# Reading a nanobody interface, swap by swap

The starting design is a 126-residue nanobody that rests mainly on its CDR2 and CDR3 loops, against loops of a PARCEL domain protein from *Mycoplasma leachii*. Every structure and binding change described here comes from a computer model's assessment of predicted interfaces, not from measurement.

Target sequence: MFSKTKLFNGDITKWNISNVTSMRQMFQGAKGFKRSLSSWKPIKVTHAKDFRKDAESNIPKENLPKFSEEILKTL

Starting nanobody: QVQLQESGGGLVQAGGSLRLSCAASGGSISNYNIAWFRQAPGKAREFAAGIYTIIGFTDYEDSVKGRFTISRDNAKNTMYLQMNSLKPEDTAVYYCAAHPANELYNLGNREFFDYWGKGTQVTVSS

Numbering is sequential along each chain rather than by an antibody scheme. The binder's CDR2 lies against the target's F2, F8 and W15, while CDR3 follows the target from V20 to M26 and also reaches M1. In the framework, binder D62 forms a salt bridge with target K6. Each design modifies the running best, initially this nanobody, and is compared with it.

## 1. I55F and L104F

Binder I55 in CDR2 touches target W15, and L104 in CDR3 nestles against target V20, M23 and M26. Is a variant with phenylalanine at both positions predicted to hold on more tightly?

Seemingly not; its modelled grip loosens, and it has no reliable placement. A rigid ring may crowd either site, but the paired swaps cannot be judged separately.

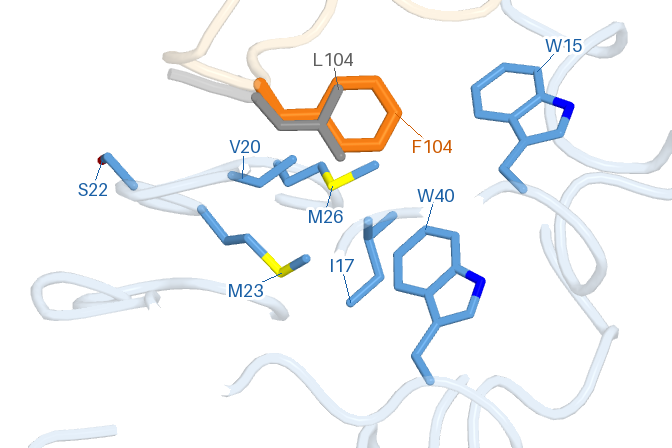
L104F is shown near target V20, M23 and M26, with the old side chain gray, the new one orange and target residues blue. Here and below, any dashes link polar atoms that lie close in one sampled model; the description keeps to bonds found in a majority of the models.

## 2. G108R

Binder G108 in CDR3 just grazes target M1. Would you expect G108R to push the predicted affinity up or down?

Down, and the model cannot settle on a binding arrangement. Arginine may be too bulky here, or the loop may need glycine's flexibility.

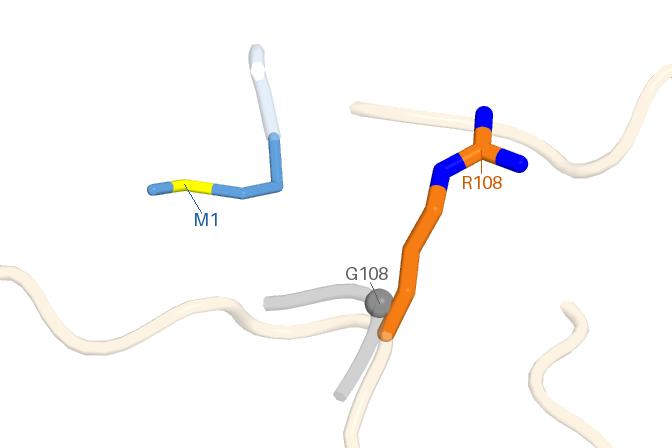
G108R is shown beside target M1.

## 3. Y52V

Binder Y52 in CDR2 leans on target F2. What does Y52V do to the computed binding strength?

It is essentially unaffected. Valine makes no lasting contact with the target, which suggests that the tyrosine ring is dispensable in this pose. The starting design remains the running best.

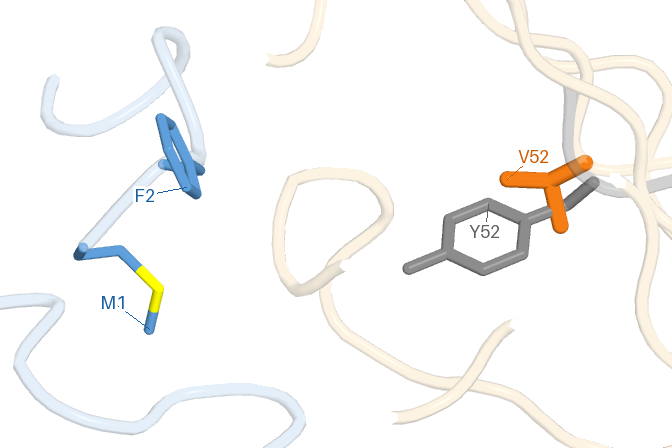
Y52V is shown with target M1 and F2.

## 4. Y52K

Y52K replaces the same binder ring, next to target F2, with lysine. Is this variant predicted to grip more tightly?

Seemingly not; predicted binding weakens and the pose becomes uncertain. Since valine is tolerated, the likely problem is a charge beside a nonpolar surface rather than the missing ring.

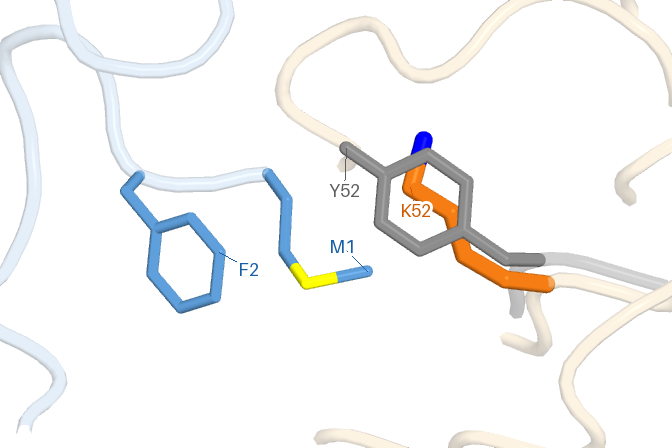
Y52K is shown with target M1 and F2.

## 5. F57M and N102T

Binder F57 in CDR2 contacts target F2, F8 and W15, while N102 in CDR3 hydrogen-bonds to target T21 through backbone and side chain. Which way do F57M and N102T move the predicted affinity?

Neither direction, it seems, so they are not kept. M57 touches only W15, T102 preserves the bonds to T21, and binder Y105 gains a hydrogen bond to target S22. Threonine appears able to do asparagine's polar job.

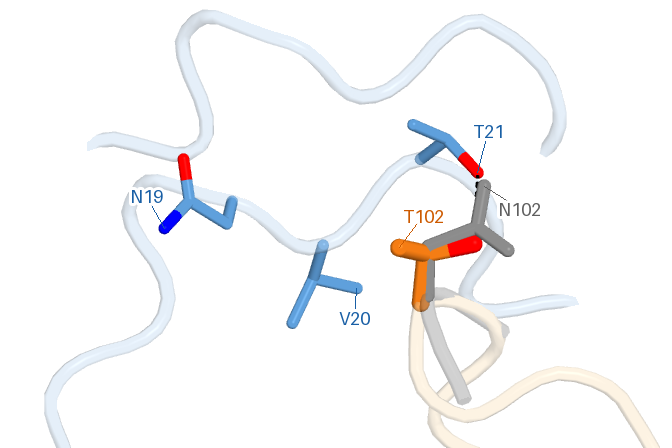
N102T is shown with target N19, V20 and T21.

## 6. L104I and N106V

Binder L104 sits against target V20, M23 and M26, and N106, also in CDR3, hydrogen-bonds to the backbone of target M1. How do L104I and N106V affect the modelled binding strength?

It decreases, with no dependable pose. Isoleucine branches closer to the backbone than leucine and may fit poorly, while valine cannot make asparagine's side-chain bond. This design alone cannot tell these explanations apart.

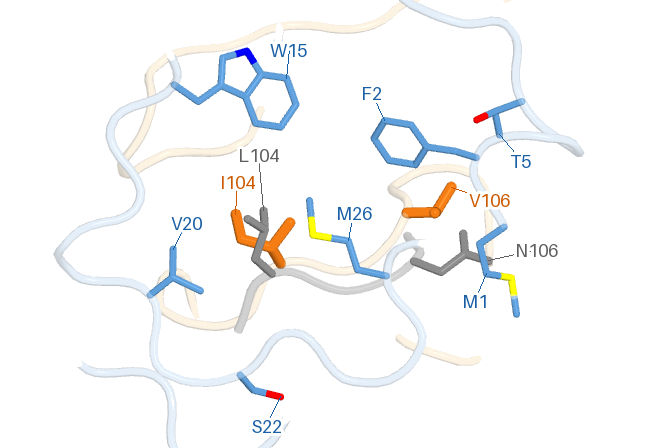
L104I and N106V are shown among target M1, F2, T5, W15, V20, S22 and M26.

## 7. L104S

Besides its nonpolar contacts, binder L104 pairs its backbone with that of target S22. Does L104S give a tighter predicted hold?

Seemingly not; the computed hold slackens and no convincing pose emerges. Serine could still make the backbone bond, so the loss probably reflects the hydrophobic surface it leaves uncovered.

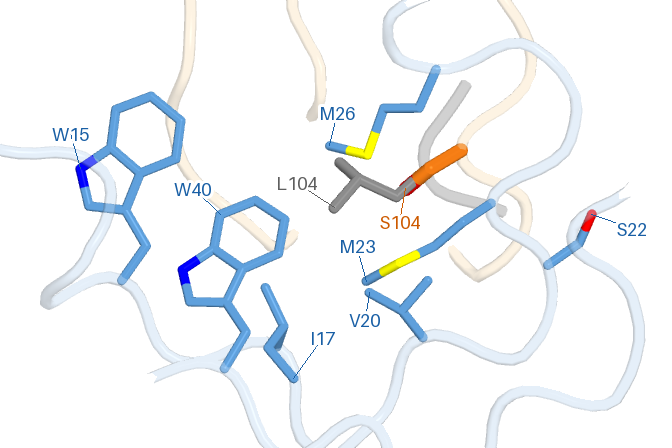
L104S is shown with target W15, V20, S22, M23 and M26.

## 8. F57I and N106V

Binder F57 covers target F2, F8 and W15, and N106 bonds to the backbone of target M1. Do you think F57I with N106V raises or lowers the predicted affinity?

Apparently neither, and the running best stands. I57 retains only W15, while V106 settles against target T5 and F8, perhaps compensating. Valine's acceptance here points to L104I as the likelier trouble in design 6.

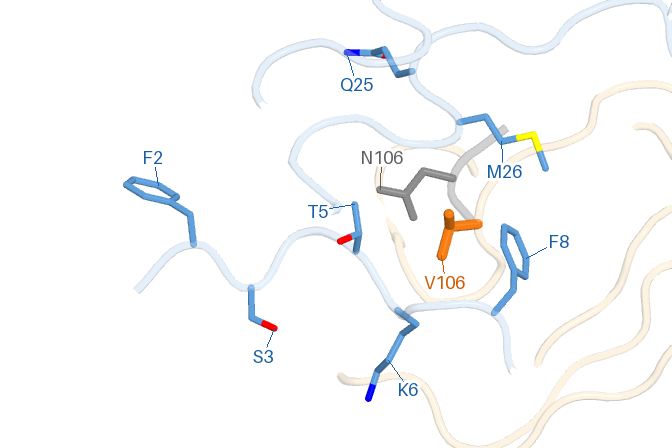
N106V is shown near target F2, T5, F8, Q25 and M26.

## 9. D59L and N106Y

Binder D59 in CDR2 touches target M1, whose backbone also bonds to binder N106. What impact do D59L and N106Y have on predicted binding strength?

Little or none, so neither is carried forward. L59 meets target L7, and Y106 lies against K4, T5 and F8, hydrogen-bonding to K4's backbone. The new contacts may simply replace those given up at M1.

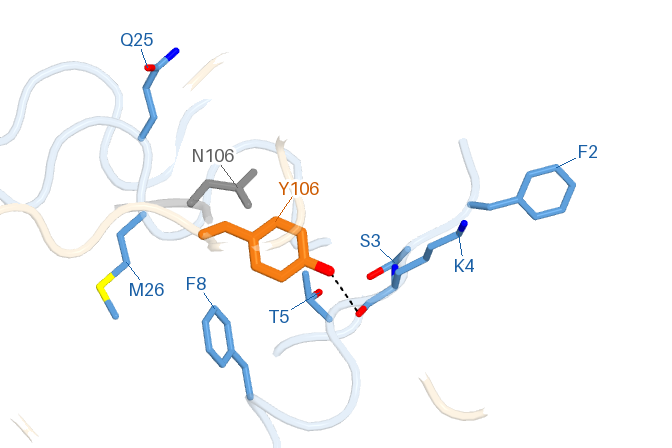
N106Y is shown near target F2, K4, T5 and F8.

## 10. I55N and H99Y

Binder I55 rests on target W15, whereas H99 in CDR3 has no consistent target contact. Is the variant with I55N and H99Y expected to hold on more tightly?

Seemingly yes, and it becomes the running best. N55 still touches W15, Y99 stays off the target, and binder I54 now reaches target W15, N16 and I17. The swaps may let the loops settle differently, though neither can take the credit alone.

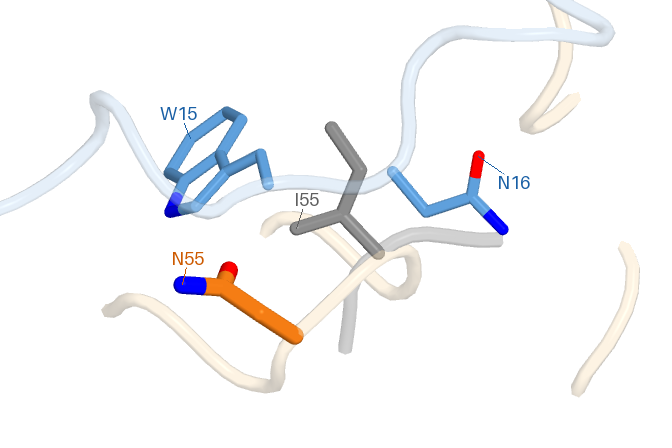
I55N is shown with target W15 and N16.

## 11. P100R

Binder P100 in CDR3 makes no lasting contact with the target. Does P100R send the modelled affinity up or down?

Neither direction, it seems, and proline stays. Arginine finds no steady partner either, suggesting that this position lies outside the working interface.

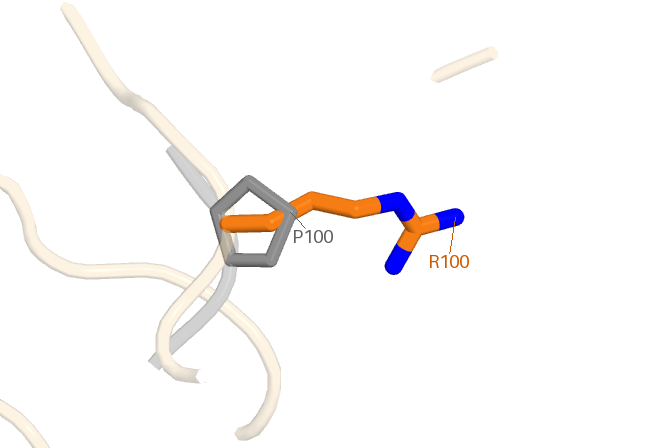
P100R is shown with no target residue near enough to draw.

## 12. N102H and L104R

Binder N102 bonds to target T21, and L104 is now surrounded by target W15, V20, M23, M26 and W40. How does computed binding strength respond to N102H and L104R?

It falls sharply, leaving no trustworthy pose. Burying arginine's charge in that nonpolar pocket is the likeliest cause, although histidine may contribute.

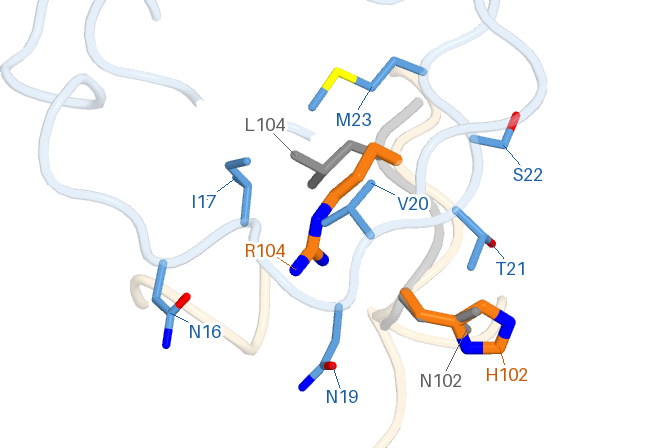
L104R and N102H are laid onto the earlier design's pose, near target I17, N19, V20, T21 and M23.

## 13. Y105D

Binder Y105 in CDR3 lies against target S22 and R24 and hydrogen-bonds to S22. Is the Y105D variant predicted to hold the target more tightly?

Seemingly yes, by a large margin, making it the new running best. D105 keeps those contacts and adds a salt bridge with R24 and hydrogen bonds to the backbone of M23 and R24. The pose shifts: binder N106 bonds to the backbone of target R24 and Q25, and E103 touches target S22, while I54 leaves target N16. A compact carboxylate probably suits both the arginine's charge and the nearby backbone NH groups.

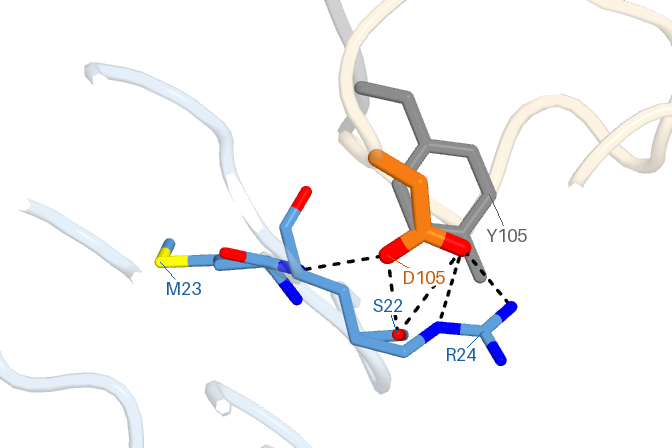
Y105D is shown with target S22, M23 and R24.

## 14. D105W

Binder D105 hydrogen-bonds along target S22 to R24 and pairs with the arginine's charge. Which way would you expect D105W to push the predicted affinity?

Down, steeply, and the model loses confidence in the pose. Tryptophan lacks the charge and the oxygen acceptors, and its bulk probably prevents a close approach.

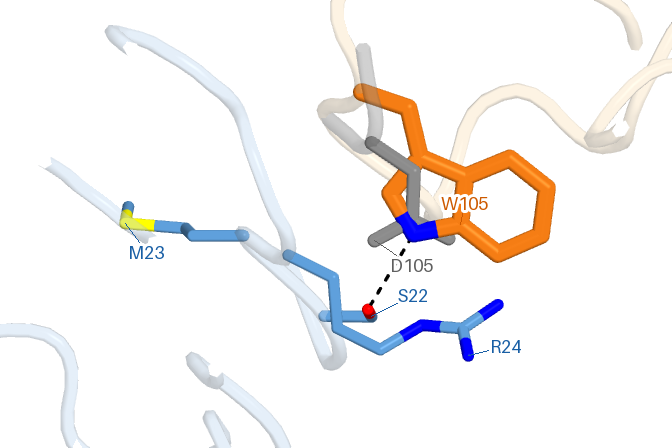
D105W is shown with target S22, M23 and R24.

## 15. Y52W

In the running best, binder Y52 touches both F2 and W15 of the target. What is the effect of Y52W on modelled binding strength?

It is about unchanged, so tyrosine stays. W52 contacts target W15 and M26 instead, and binder L104 loses target M23. The larger ring seems to trade one nonpolar contact for another.

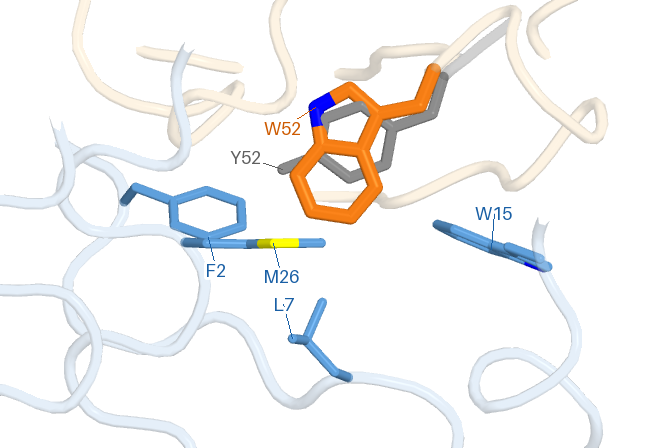
Y52W is shown with target F2, L7, W15 and M26.

## 16. Y52H

Y52H puts histidine where the binder's tyrosine meets target F2 and W15. Is the predicted grip any tighter?

Seemingly not; the modelled grip loosens greatly. H52 only brushes F2, and binder L104 again loses target M23. That loss also occurs with tryptophan, so it cannot explain the drop alone. Taken with valine and lysine, the result suggests that polarity matters more than size here.

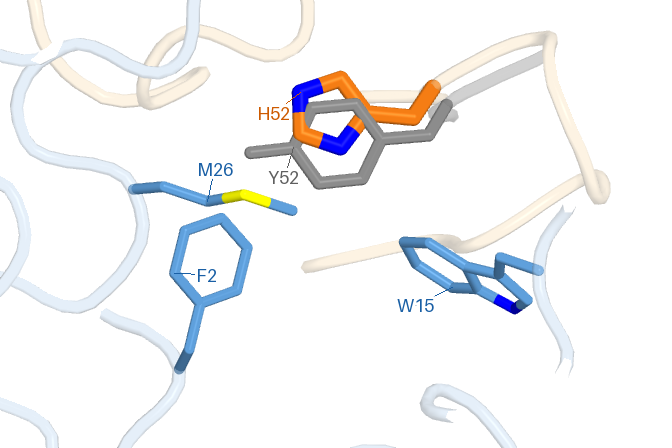
Y52H is shown with target F2, W15 and M26.

## 17. N102L and N109Y

Binder N102 pairs its backbone with target T21, and N109 in CDR3 hydrogen-bonds to target Q25. Do N102L and N109Y move the computed affinity up or down?

Down. L102 keeps backbone bonding to T21 and touches target N19, while Y109 rests on Q25 and bonds to Q28. Binder I54, however, loses target W15 and I17. The bulkier pair may ease CDR2 away from the target, though neither swap is isolated.

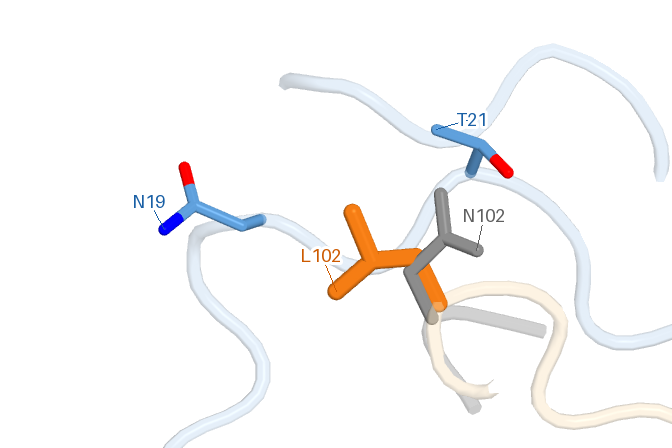
N102L is shown with target N19 and T21.

## 18. D105S and F112D

Binder D105 forms the salt bridge with target R24, and F112 in CDR3 lies against target R24 and Q25. What do D105S and F112D do to predicted binding strength?

It decreases greatly, and no firm pose is found. Serine cannot form the salt bridge, and an acid at 112 apparently does not make up for it. Losing the phenyl ring may also matter.

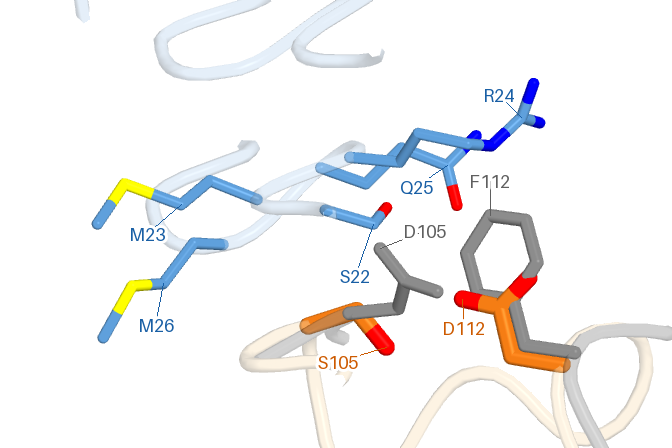
D105S and F112D are shown with target S22, M23, R24, Q25 and M26.

## 19. L104S and N106Y

Binder L104 contacts target W15, V20, M23 and M26, while N106 bonds to the backbone of target R24 and Q25. Should L104S with N106Y hold on more tightly in the model?

Seemingly not; predicted binding is far weaker and the placement is unresolved. L104S is already unfavorable alone in design 7. Tyrosine at 106 is tolerated in design 9, but may fit less well in the shifted pose.

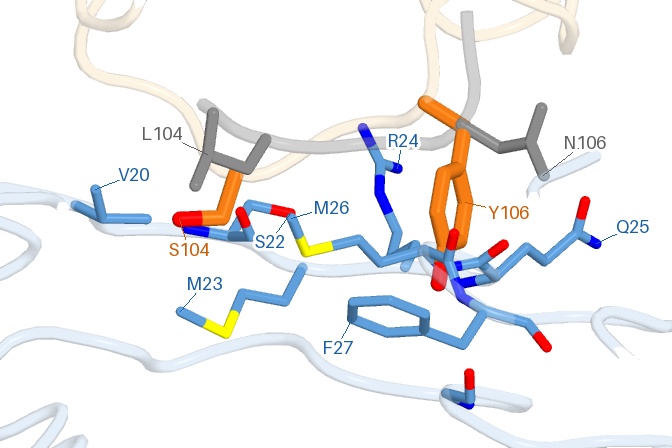
L104S and N106Y are laid onto the earlier design's pose, near target V20, S22, M23, R24, Q25 and M26.

## The resulting complex

The overall best is design 13, carrying I55N, H99Y and Y105D. It is predicted to bind far better than the start, with a confidently modelled interface.

Final nanobody: QVQLQESGGGLVQAGGSLRLSCAASGGSISNYNIAWFRQAPGKAREFAAGIYTINGFTDYEDSVKGRFTISRDNAKNTMYLQMNSLKPEDTAVYYCAAYPANELDNLGNREFFDYWGKGTQVTVSS

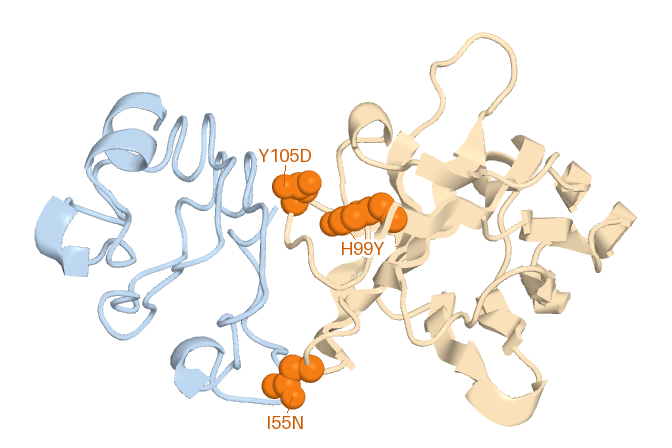
The whole final complex shows the target in pale blue, the binder in pale orange and side chains that differ from the start as orange spheres.

## What this target wants

The predictions favor a hydrophobic anchor next to an acidic one in CDR3. Binder L104 fits against target W15, V20, M23 and M26, and every design that replaces it fares worse, though only serine is tested alone. Binder D105 engages target R24 and the adjoining backbone, where an aromatic ring does much less well. Around these anchors, small polar residues at binder positions 102, 106 and 109 bond to target T21, R24 and Q25, and F112 covers R24 and Q25.

In CDR2, the predictions favor largely nonpolar side chains against target F2, F8, W15 and I17, supplied by binder Y52, I54 and F57, with some freedom of size at 52 and 57. N55 and Y99 are supported only as a pair.

They disfavor lysine or histidine at binder position 52, arginine in place of G108, and giving up either L104 or D105. New contacts alone are a poor guide, since several designs gain them without any predicted benefit.